Mutating an antibody Fv against a DUF6908 domain-containing protein

The antibody covers a surface of strands and adjoining loops on its target, a DUF6908 domain-containing protein, where glutamates and arginines lie alongside aromatic and aliphatic side chains. All structures and binding effects described here are computed, and none has been tested by experiment.

Target: MKTVFEKNYDLMVKLGIILEDNTVPSYRKSISSGVMDLVVERNELTDGFNDQKCIGFSIAHYFVQCGDLCSDPIMEILYYPDTNMVEAYSFEMSLPPMYEVVYPLPGKVNVKAKKSQNSFLHSWLNNLVAQGHGVKWEDRSAAA

Starting design: VH: EVQLQESGPSLVKPSQTLSLTCSVTGDRVLFRDWSWIRKFPGNKLEYMGYITMLLLTNYHPSLKSRISITRDTSKNQHYLQLSSVTTEDTATYYCANTKGDYWGEGTLVTVSA VL: DIVLTQSPATLSVTPGDSVSLSCRASQSVRRDLHWYQQKSHESPRLLIKYVDVRMSGIPSRFSGSGSGTDFTLSINSVETEDFGMYFCQQKNEPPYTFGGGTKLEIK

Structure prediction before any mutation:
């Protein structure tokens, strides 16, 4: 039986967030009619975290309120290519304002946040599949 | 509203260590990657390095032996130390988040005997 | 280190003109090319990330294009507040590097 971390990895590959060659594009936007766009953005490389290769990236829905870019939500994700697992690192939301991290200090884990954020991520990824995300991507290279 | 502010000495003598503080308000240092950039006389920008939210650092190779970037999440600050400075380290020093969407005002540091 | 060469070094224009600023990389930076504006006595301001993704609050007259080694920042109908320095930056690989800049000035 797959763990939630392995299931979330599988869903991210299905959605094209993690590519079949185990990479994450630096920036992509998935578009689906009638729903919010999904933005994927890779962070700085984090090679060597816990003696494993680790790739950080965010997934987010954004909206503009009073000229400000707001999130609903944004999650920071840790991807482990050697084991084909992902886990949530943080959850952030602008309305209502919400911040929570899974690893608040070196060597420390917020167990409740780890369970809740990875469960939420699983539900969110399934919703993105149902909404048709991962099929049409905004083509930034053709705009030149 | 996110704001970054550099603080530290404006004059440092050759061979000393330059120490700068970046104070962050409106965001949590724990949640982001943080960078230091400097601008030399003549408008040349140099990306000095960064620290990730996982405490991994990456430094410009020419600085690696004398640079340190650290953070203190309880004070919501991150820091630059540059040891063994020379007059060639005279520059305006900026802190920024690594994504580049928030920058401090910059602080001019002069290295002079 | 990846060298970014910006041209021209100075571009003198009248408000209302449309201009293009060039950034050429010494090797491919794929799409990890970003554009900053810096006005006198101000910090750099990120205008465009990943070649063509305009930052929130940046006017639509700014646009970016290119890939690989050749990149362009375009400003349609320059306004008086647009004068200043423009830098490209690559983040394809450390050390991250900036171009030497293009000064946009009033003719």
């Amino acid at each position: 039986m797959k763990t939630v971390f392995e299931k979330n990895y599988d869903l991210m590959v299905k959605l094209g967030i993690i590519l079949e060659d185990n990479t994450v594009p630096s920036y992509r936007k998935s578009i689906s009619s009638g729903v919010m766009d999904l933005v994927v953005e890779r962070n700085e490389l984090t090679d060597g975290f816990n003696d494993q290769k680790c790739i950080g990236f965010s997934i987010a829905h954004y909206f503009v309120q009073c000229g400000d870019l707001c999130s609903d939500p944004i999650m920071e994700i840790l991807y482990y290519p050697d084991t084909n697992m992902v886990e949530a690192y943080s959850f952030e939301m602008s309305l209502p304002p919400m911040y929570e991290v899974v690893y608040p200090l070196p060597g420390k884990v917020n167990v409740k946040a780890k369970k809740s954020q990875n469960s939420f991520l699983h539900s969110w990824l399934n919703n993105l599949v149902a909404q048709g995300h991962g099929v049409k991507w905004e083509d930034r290279s053709a705009a030149a | 509203e996110v704001q970054l502010q550099e603080s530290g000495p404006s004059l440092v003598k050759p061979s000393q260590t330059l120490s700068l503080t970046c104070s962050v308000t409106g965001d949590r240092v724990l949640f982001r990657d943080w960078s230091w950039i400097r601008k030399f006389p003549g408008n040349k920008l140099e990306y000095m390095g960064y620290i990730t939210m996982l405490l991994l650092t990456n430094y410009h190779p020419s600085l690696k032996s004398r640079i340190s970037i650290t953070r203190d999440t309880s004070k919501n600050q991150h820091y630059l130390q540059l040891s063994s400075v020379t007059t060639e380290d005279t520059a305006t020093y900026y802190c920024a988040n690594t994504k580049g969407d928030y920058w401090g005002e910059g602080t001019l540091v002069t290295v002079s005997a | 280190d990846i060298v970014l060469t910006q041209s021209p070094a100075t571009l003198s224009v009248t408000p209302g003109d449309s201009v293009s600023l060039s950034c050429r990389a010494s090797q491919s930076v794929r799409r990890d090319l970003h554009w900053y504006q810096q006005k006198s006595h101000e910090s750099p301001r990120l205008l465009i990330k990943y070649v063509d993704v305009r930052m929130s609050g940046i006017p639509s007259r700014f646009s970016g294009s290119g890939s690989g080694t050749d990149f362009t920042l375009s400003i349609n109908s320059v306004e008086t507040e647009d004068f200043g320095m423009y830098f490209c930056q690559q983040k394809n690989e450390p050390p991250y590097t900036f171009g030497g800049g293009t000064k946009l000035e009033i003719k």

Numbering runs sequentially along each chain. Antibody residues are labelled heavy-chain or light-chain, and residues without such a label belong to the target. Each variant is made from, and compared with, the working design, meaning the best so far.

Under heavy-chain Tyr50Lys/Leu56Thr, the interface is predicted to become weaker. In CDR-H2, the original tyrosine rests against Glu44 and the leucine against Thr46. A lysine might seem a natural partner for Glu44, but the variant has no reliable modelled placement, so its contacts cannot explain the loss.

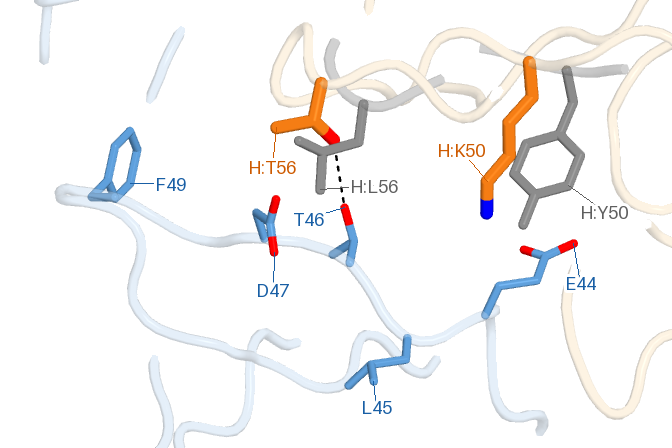
Heavy-chain Tyr50Lys/Leu56Thr near Glu44, Thr46 and Phe49, with old side chains gray, new ones orange and target residues blue. Dashes in these pictures mark polar contacts in a single prediction; the text counts only contacts that most of the models share.

Light-chain Arg31Gly/Tyr96Arg is expected to leave binding about as it is. The new CDR-L3 arginine forms a salt bridge with Glu44 in place of the tyrosine's hydrogen bond, while glycine in CDR-L1 gives up packing against Arg140 and Ser141. The antibody shifts, and light-chain Lys49 loses its salt bridge to Glu41. Gains and losses may cancel, and neither mutation is kept.

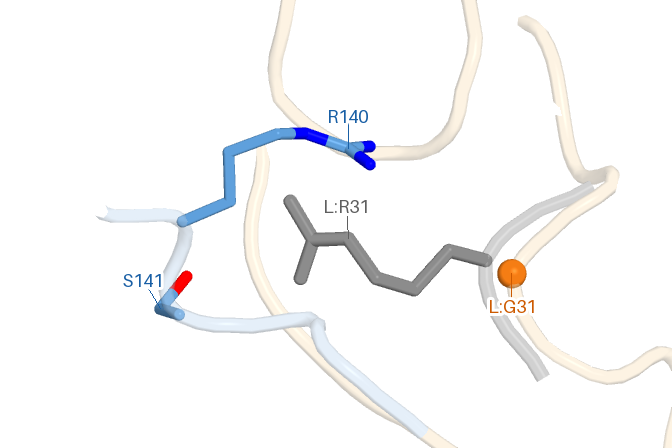
Light-chain Arg31Gly beside Arg140 and Ser141.

Per the model, heavy-chain Leu30Met/Asp33Val probably lowers affinity sharply. In CDR-H1, the leucine only grazes Tyr89, Val101 and Pro104, and the aspartate lies against the similarly charged Glu44. Removing that repulsion looks attractive, but no dependable complex emerges to show why the pair fares badly.

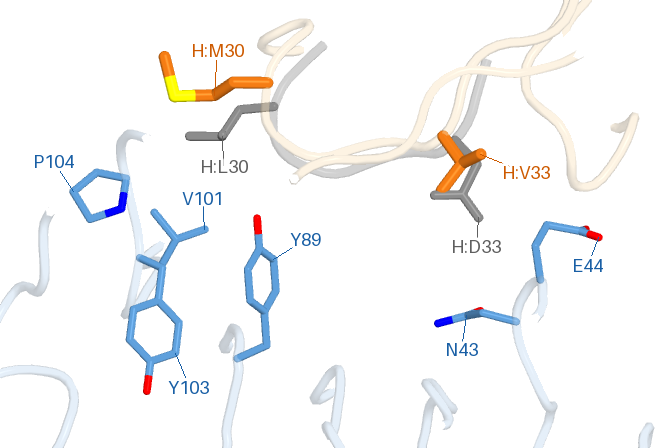
Heavy-chain Leu30Met/Asp33Val, overlaid on the earlier pose, near Glu44, Tyr89 and Val101.

Under heavy-chain Leu56Phe/light-chain Tyr96Phe, the modelled interface becomes much weaker. The light-chain change removes the hydroxyl that hydrogen-bonds to Glu44, and the heavy-chain change adds bulk where leucine meets Thr46. Either could be costly, though the new arrangement is too uncertain to tell.

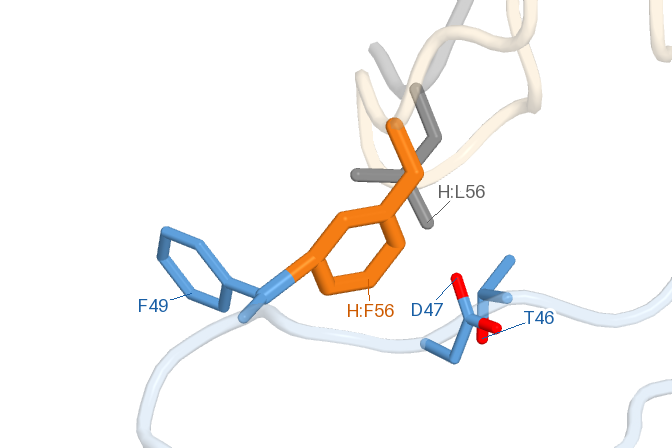
Heavy-chain Leu56Phe beside Thr46, Asp47 and Phe49.

Heavy-chain Leu30Tyr/light-chain Tyr50Thr is expected to weaken binding greatly. The leucine is peripheral, whereas the CDR-L2 tyrosine lies across Ser26, Tyr27 and Glu41 and hydrogen-bonds to that glutamate. Threonine is probably too short to do the same, but there is no trustworthy pose to confirm it.

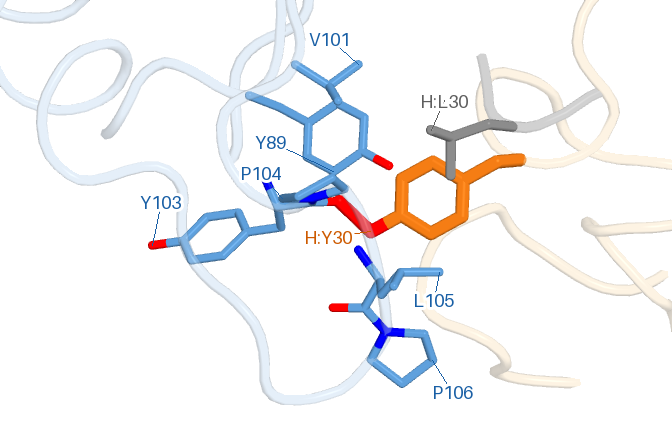
Heavy-chain Leu30Tyr near Tyr89, Val101 and Pro104.

Per the model, heavy-chain Phe31Met/light-chain Ser56Pro probably boosts affinity greatly. Methionine keeps the phenylalanine's contacts with Tyr99 and Val101 and also reaches Ser90 and Glu92, suggesting that a flexible chain fits these strands better than a rigid ring. Nearby, heavy-chain Arg28 gains packing and a hydrogen bond with Tyr99, although heavy-chain Asp27 approaches the like charge of Glu92. The proline brushes Leu69 where serine brushed Gly67. The two effects cannot be separated, and both mutations enter the working design.

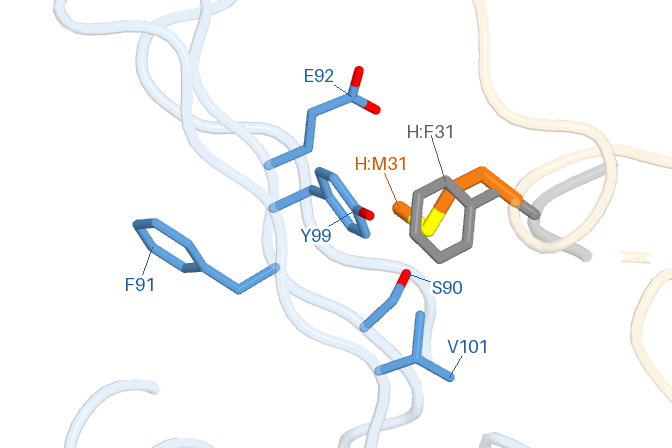
Heavy-chain Phe31Met among Ser90, Glu92, Tyr99 and Val101.

Under heavy-chain Thr98Val/light-chain Tyr50Lys, the interface is predicted to become far weaker. Valine removes a CDR-H3 hydroxyl near Glu44. Lysine replaces the ring that engages Ser26, Tyr27 and Glu41, at a position that now also makes a backbone hydrogen bond with Arg140. The variant cannot be placed reliably, but positive charge may be a poor substitute for that ring.

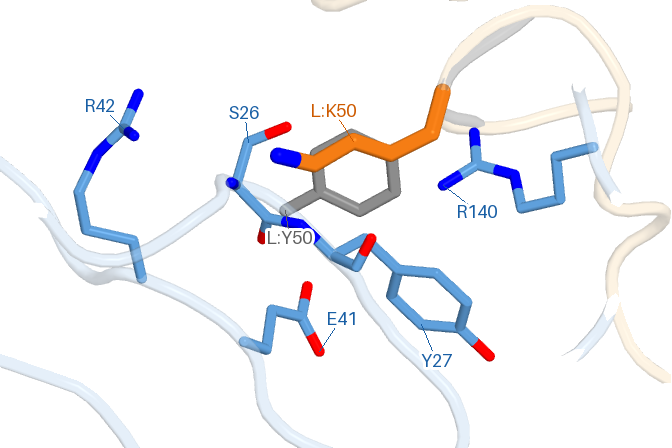
Light-chain Tyr50Lys, overlaid on the earlier pose, near Ser26, Tyr27 and Glu41.

Heavy-chain Thr98Pro/light-chain Asp52Thr is expected to weaken binding. Proline still sits against Glu44, but the new CDR-L2 threonine merely skims Asp139 and Arg140, where aspartate formed a salt bridge with Arg140. Losing that charge pair is a plausible cause, despite added packing elsewhere against Glu41 and Tyr27.

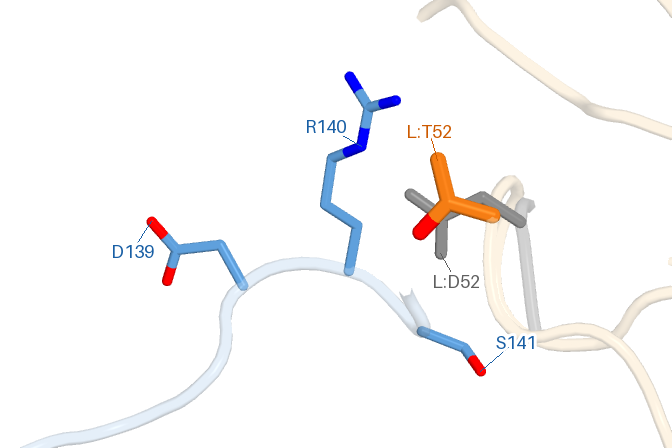
Light-chain Asp52Thr beside Asp139, Arg140 and Ser141.

Per the model, light-chain Arg31Phe probably boosts affinity. The old arginine sits close to the positive charge of Arg140, whereas phenylalanine packs against that residue. Trading repulsion for an aromatic contact apparently outweighs the loss of a salt bridge between heavy-chain Lys99 and Glu41. The mutation is carried forward.

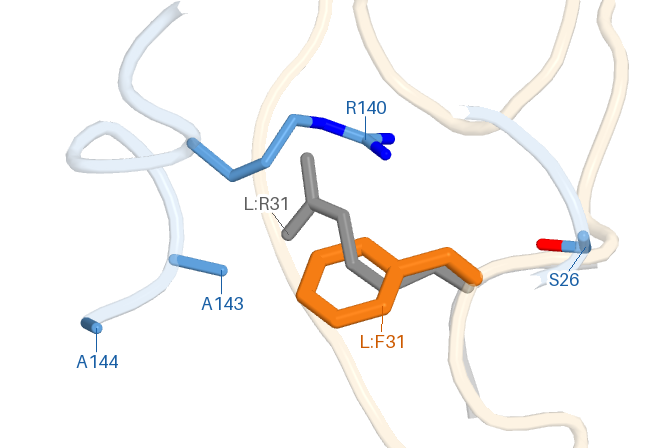
Light-chain Arg31Phe near Ser26 and Arg140.

Under heavy-chain Tyr50Asn/Thr98Ser, the computed interface becomes stronger. Both smaller side chains stay against Glu44, and the asparagine amide adds a hydrogen bond to it. Heavy-chain Asp33 no longer holds its charge close to that glutamate, heavy-chain Asn58 hydrogen-bonds to the Leu45 backbone, heavy-chain Leu56 reaches Phe49, and heavy-chain Lys99 regains Glu41. Compact polar residues may let this target loop settle more comfortably. Both mutations join the working design.

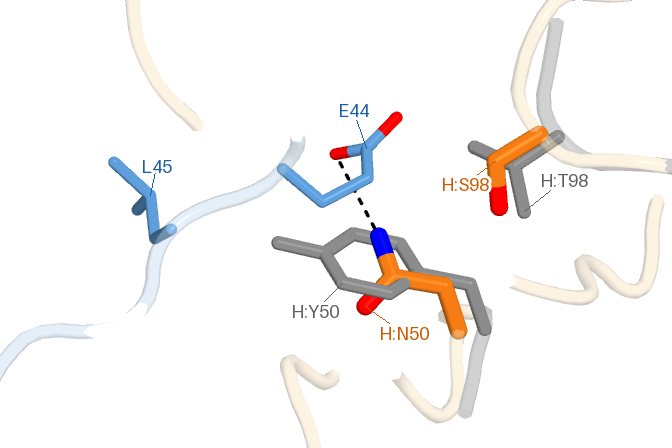
Heavy-chain Tyr50Asn/Thr98Ser beside Glu44 and Leu45.

Heavy-chain Leu56Lys is expected to weaken binding. Lysine forms a salt bridge with Asp47 but abandons the leucine's packing against Thr46 and Phe49, and heavy-chain Leu54 loses Tyr103. A charge pair must compete with water, and here it seems worth less than the nonpolar contact it replaces.

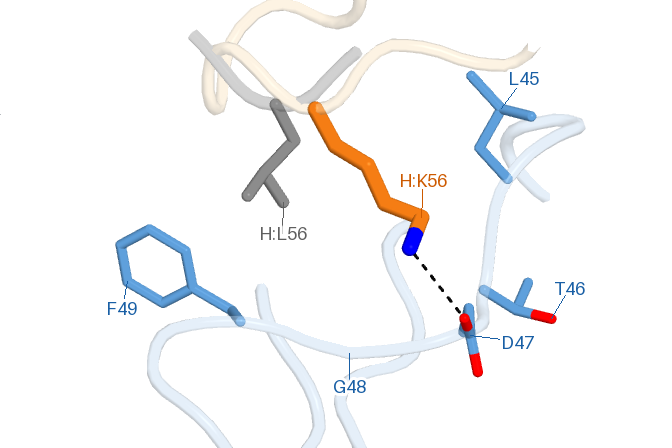
Heavy-chain Leu56Lys near Thr46, Asp47 and Phe49.

Per the model, heavy-chain Leu54Ile probably lowers affinity. This CDR-H2 leucine nestles among Phe49, Leu78, Tyr89 and Tyr103. Isoleucine retains Leu78 and Tyr89 and picks up target Cys54, but lets go of Phe49 and Tyr103. Since the isomers are similarly hydrophobic, branching nearer the backbone likely spoils the fit.

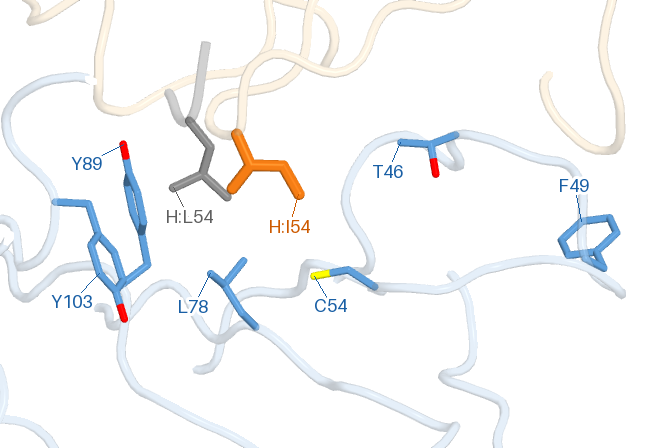
Heavy-chain Leu54Ile among Phe49, Leu78, Tyr89 and Tyr103.

Under heavy-chain Arg32Leu/light-chain Asp32Ser, the interface is predicted to become much weaker. The arginine's salt bridge to Glu92 and the aspartate's to Arg42 both disappear. Leucine leans on Tyr89, serine hardly reaches Ser26, and the antibody moves. Heavy-chain Arg28 takes over Glu92 but surrenders its hydrogen bond to Tyr99. The original charge pairs may help hold the antibody in register.

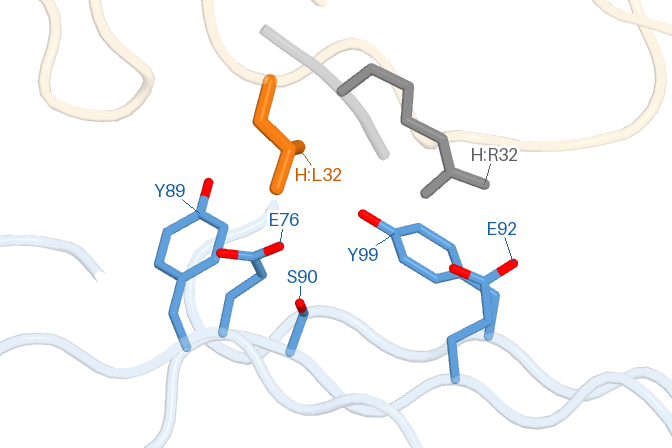
Heavy-chain Arg32Leu near Tyr89, Glu92 and Tyr99.

Heavy-chain Arg32Ile/light-chain Asp32Gln is expected to weaken binding severely. Isoleucine contacts Glu76 and Tyr89, and glutamine hydrogen-bonds to Ser26, but the same salt bridges are lost and the pose again shifts. Neutral contacts seem unable to compensate, although neither variant reveals which position matters more.

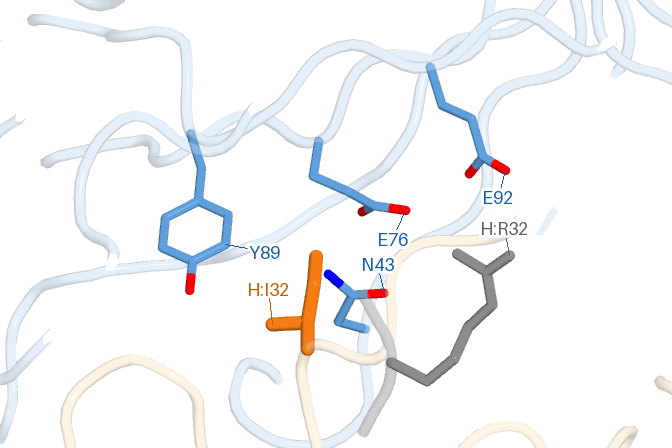
Heavy-chain Arg32Ile near Glu76, Tyr89 and Glu92.

Per the model, heavy-chain Thr52Asn/light-chain Lys49Tyr probably lowers affinity by a wide margin. The heavy-chain position makes only glancing contact before and after. The light-chain framework lysine, however, pairs with Glu41, while tyrosine rests against Tyr27 instead. That lost salt bridge may contribute, along with reduced heavy-chain packing against Glu44 and Tyr103.

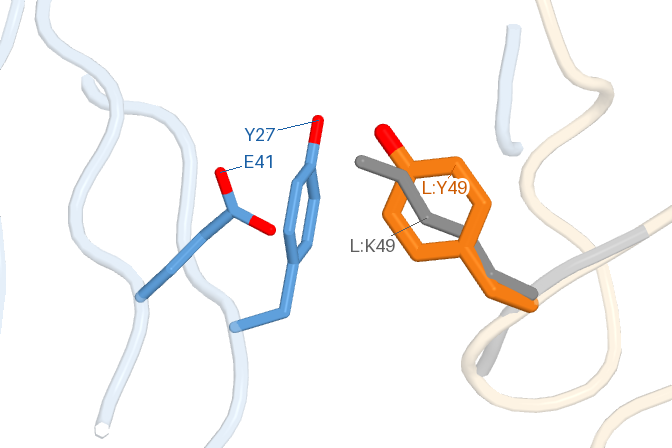
Light-chain Lys49Tyr beside Tyr27 and Glu41.

Under heavy-chain Thr52Arg/Lys99Ile, the modelled interface becomes far weaker. Isoleucine cannot keep the CDR-H3 lysine's salt bridge to Glu41, and arginine may crowd the spot where threonine lightly meets Glu44 and Leu45. Without a credible bound structure, both explanations remain tentative.

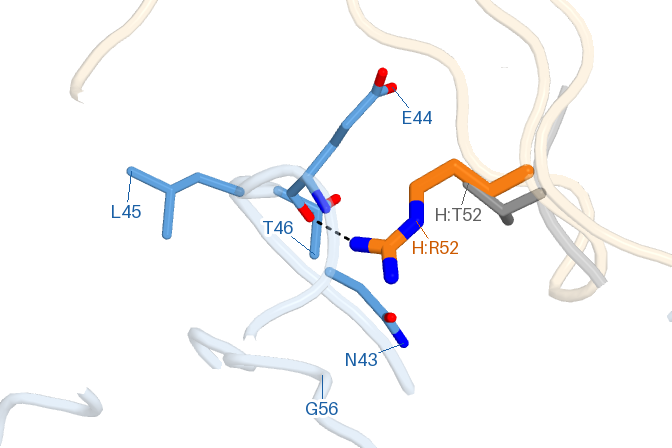
Heavy-chain Thr52Arg near Glu44, Leu45 and Thr46.

Heavy-chain Met53Ile is expected to weaken binding greatly. Both side chains touch Tyr89, so the direct contact does not explain the drop. Other CDR-H2 residues lose packing against Glu44, Phe49 and Tyr103, which suggests that a branched residue here disturbs the loop.

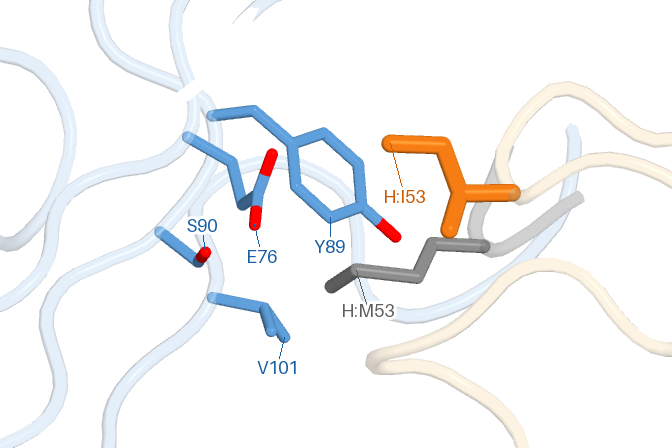
Heavy-chain Met53Ile near Glu76, Tyr89 and Val101.

The best design overall carries heavy-chain Phe31Met/Tyr50Asn/Thr98Ser and light-chain Arg31Phe/Ser56Pro. It is predicted to bind far better than the starting design, with a confidently modelled interface.

Final design: VH: EVQLQESGPSLVKPSQTLSLTCSVTGDRVLMRDWSWIRKFPGNKLEYMGNITMLLLTNYHPSLKSRISITRDTSKNQHYLQLSSVTTEDTATYYCANSKGDYWGEGTLVTVSA VL: DIVLTQSPATLSVTPGDSVSLSCRASQSVRFDLHWYQQKSHESPRLLIKYVDVRMPGIPSRFSGSGSGTDFTLSINSVETEDFGMYFCQQKNEPPYTFGGGTKLEIK

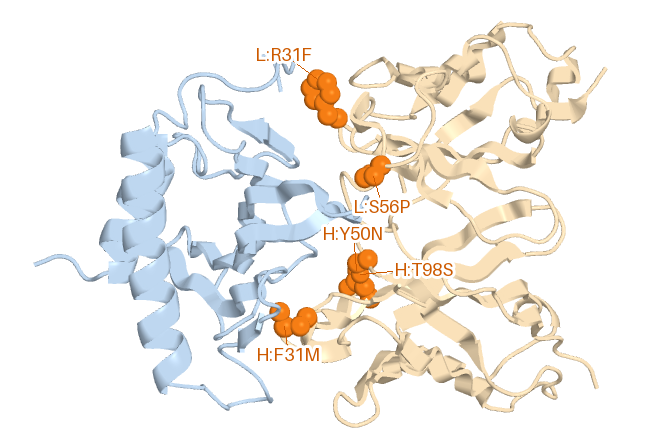
The final complex, with the target pale blue, the antibody pale orange and side chains that differ from the start as orange spheres.

Against this target, the predictions favor keeping complementary charges: heavy-chain Arg32 for Glu92, light-chain Asp32 for Arg42, light-chain Asp52 for Arg140, and light-chain Lys49 and heavy-chain Lys99 for Glu41. Around Glu44, they favor small polar residues at heavy-chain positions 50 and 98, alongside light-chain Lys91 and Tyr96. Most of these preferences are inferred from paired mutations.

For packing, they favor methionines at heavy-chain positions 31 and 53, leucines at heavy-chain positions 54 and 56 around Phe49, light-chain Tyr50 across Tyr27 and Glu41, and phenylalanine over arginine at light-chain position 31. The changes to avoid are isoleucine at heavy-chain position 53 or 54, neutral replacements for the charge pairs, and giving up well-fitted packing just to offer a nearby acid a lysine.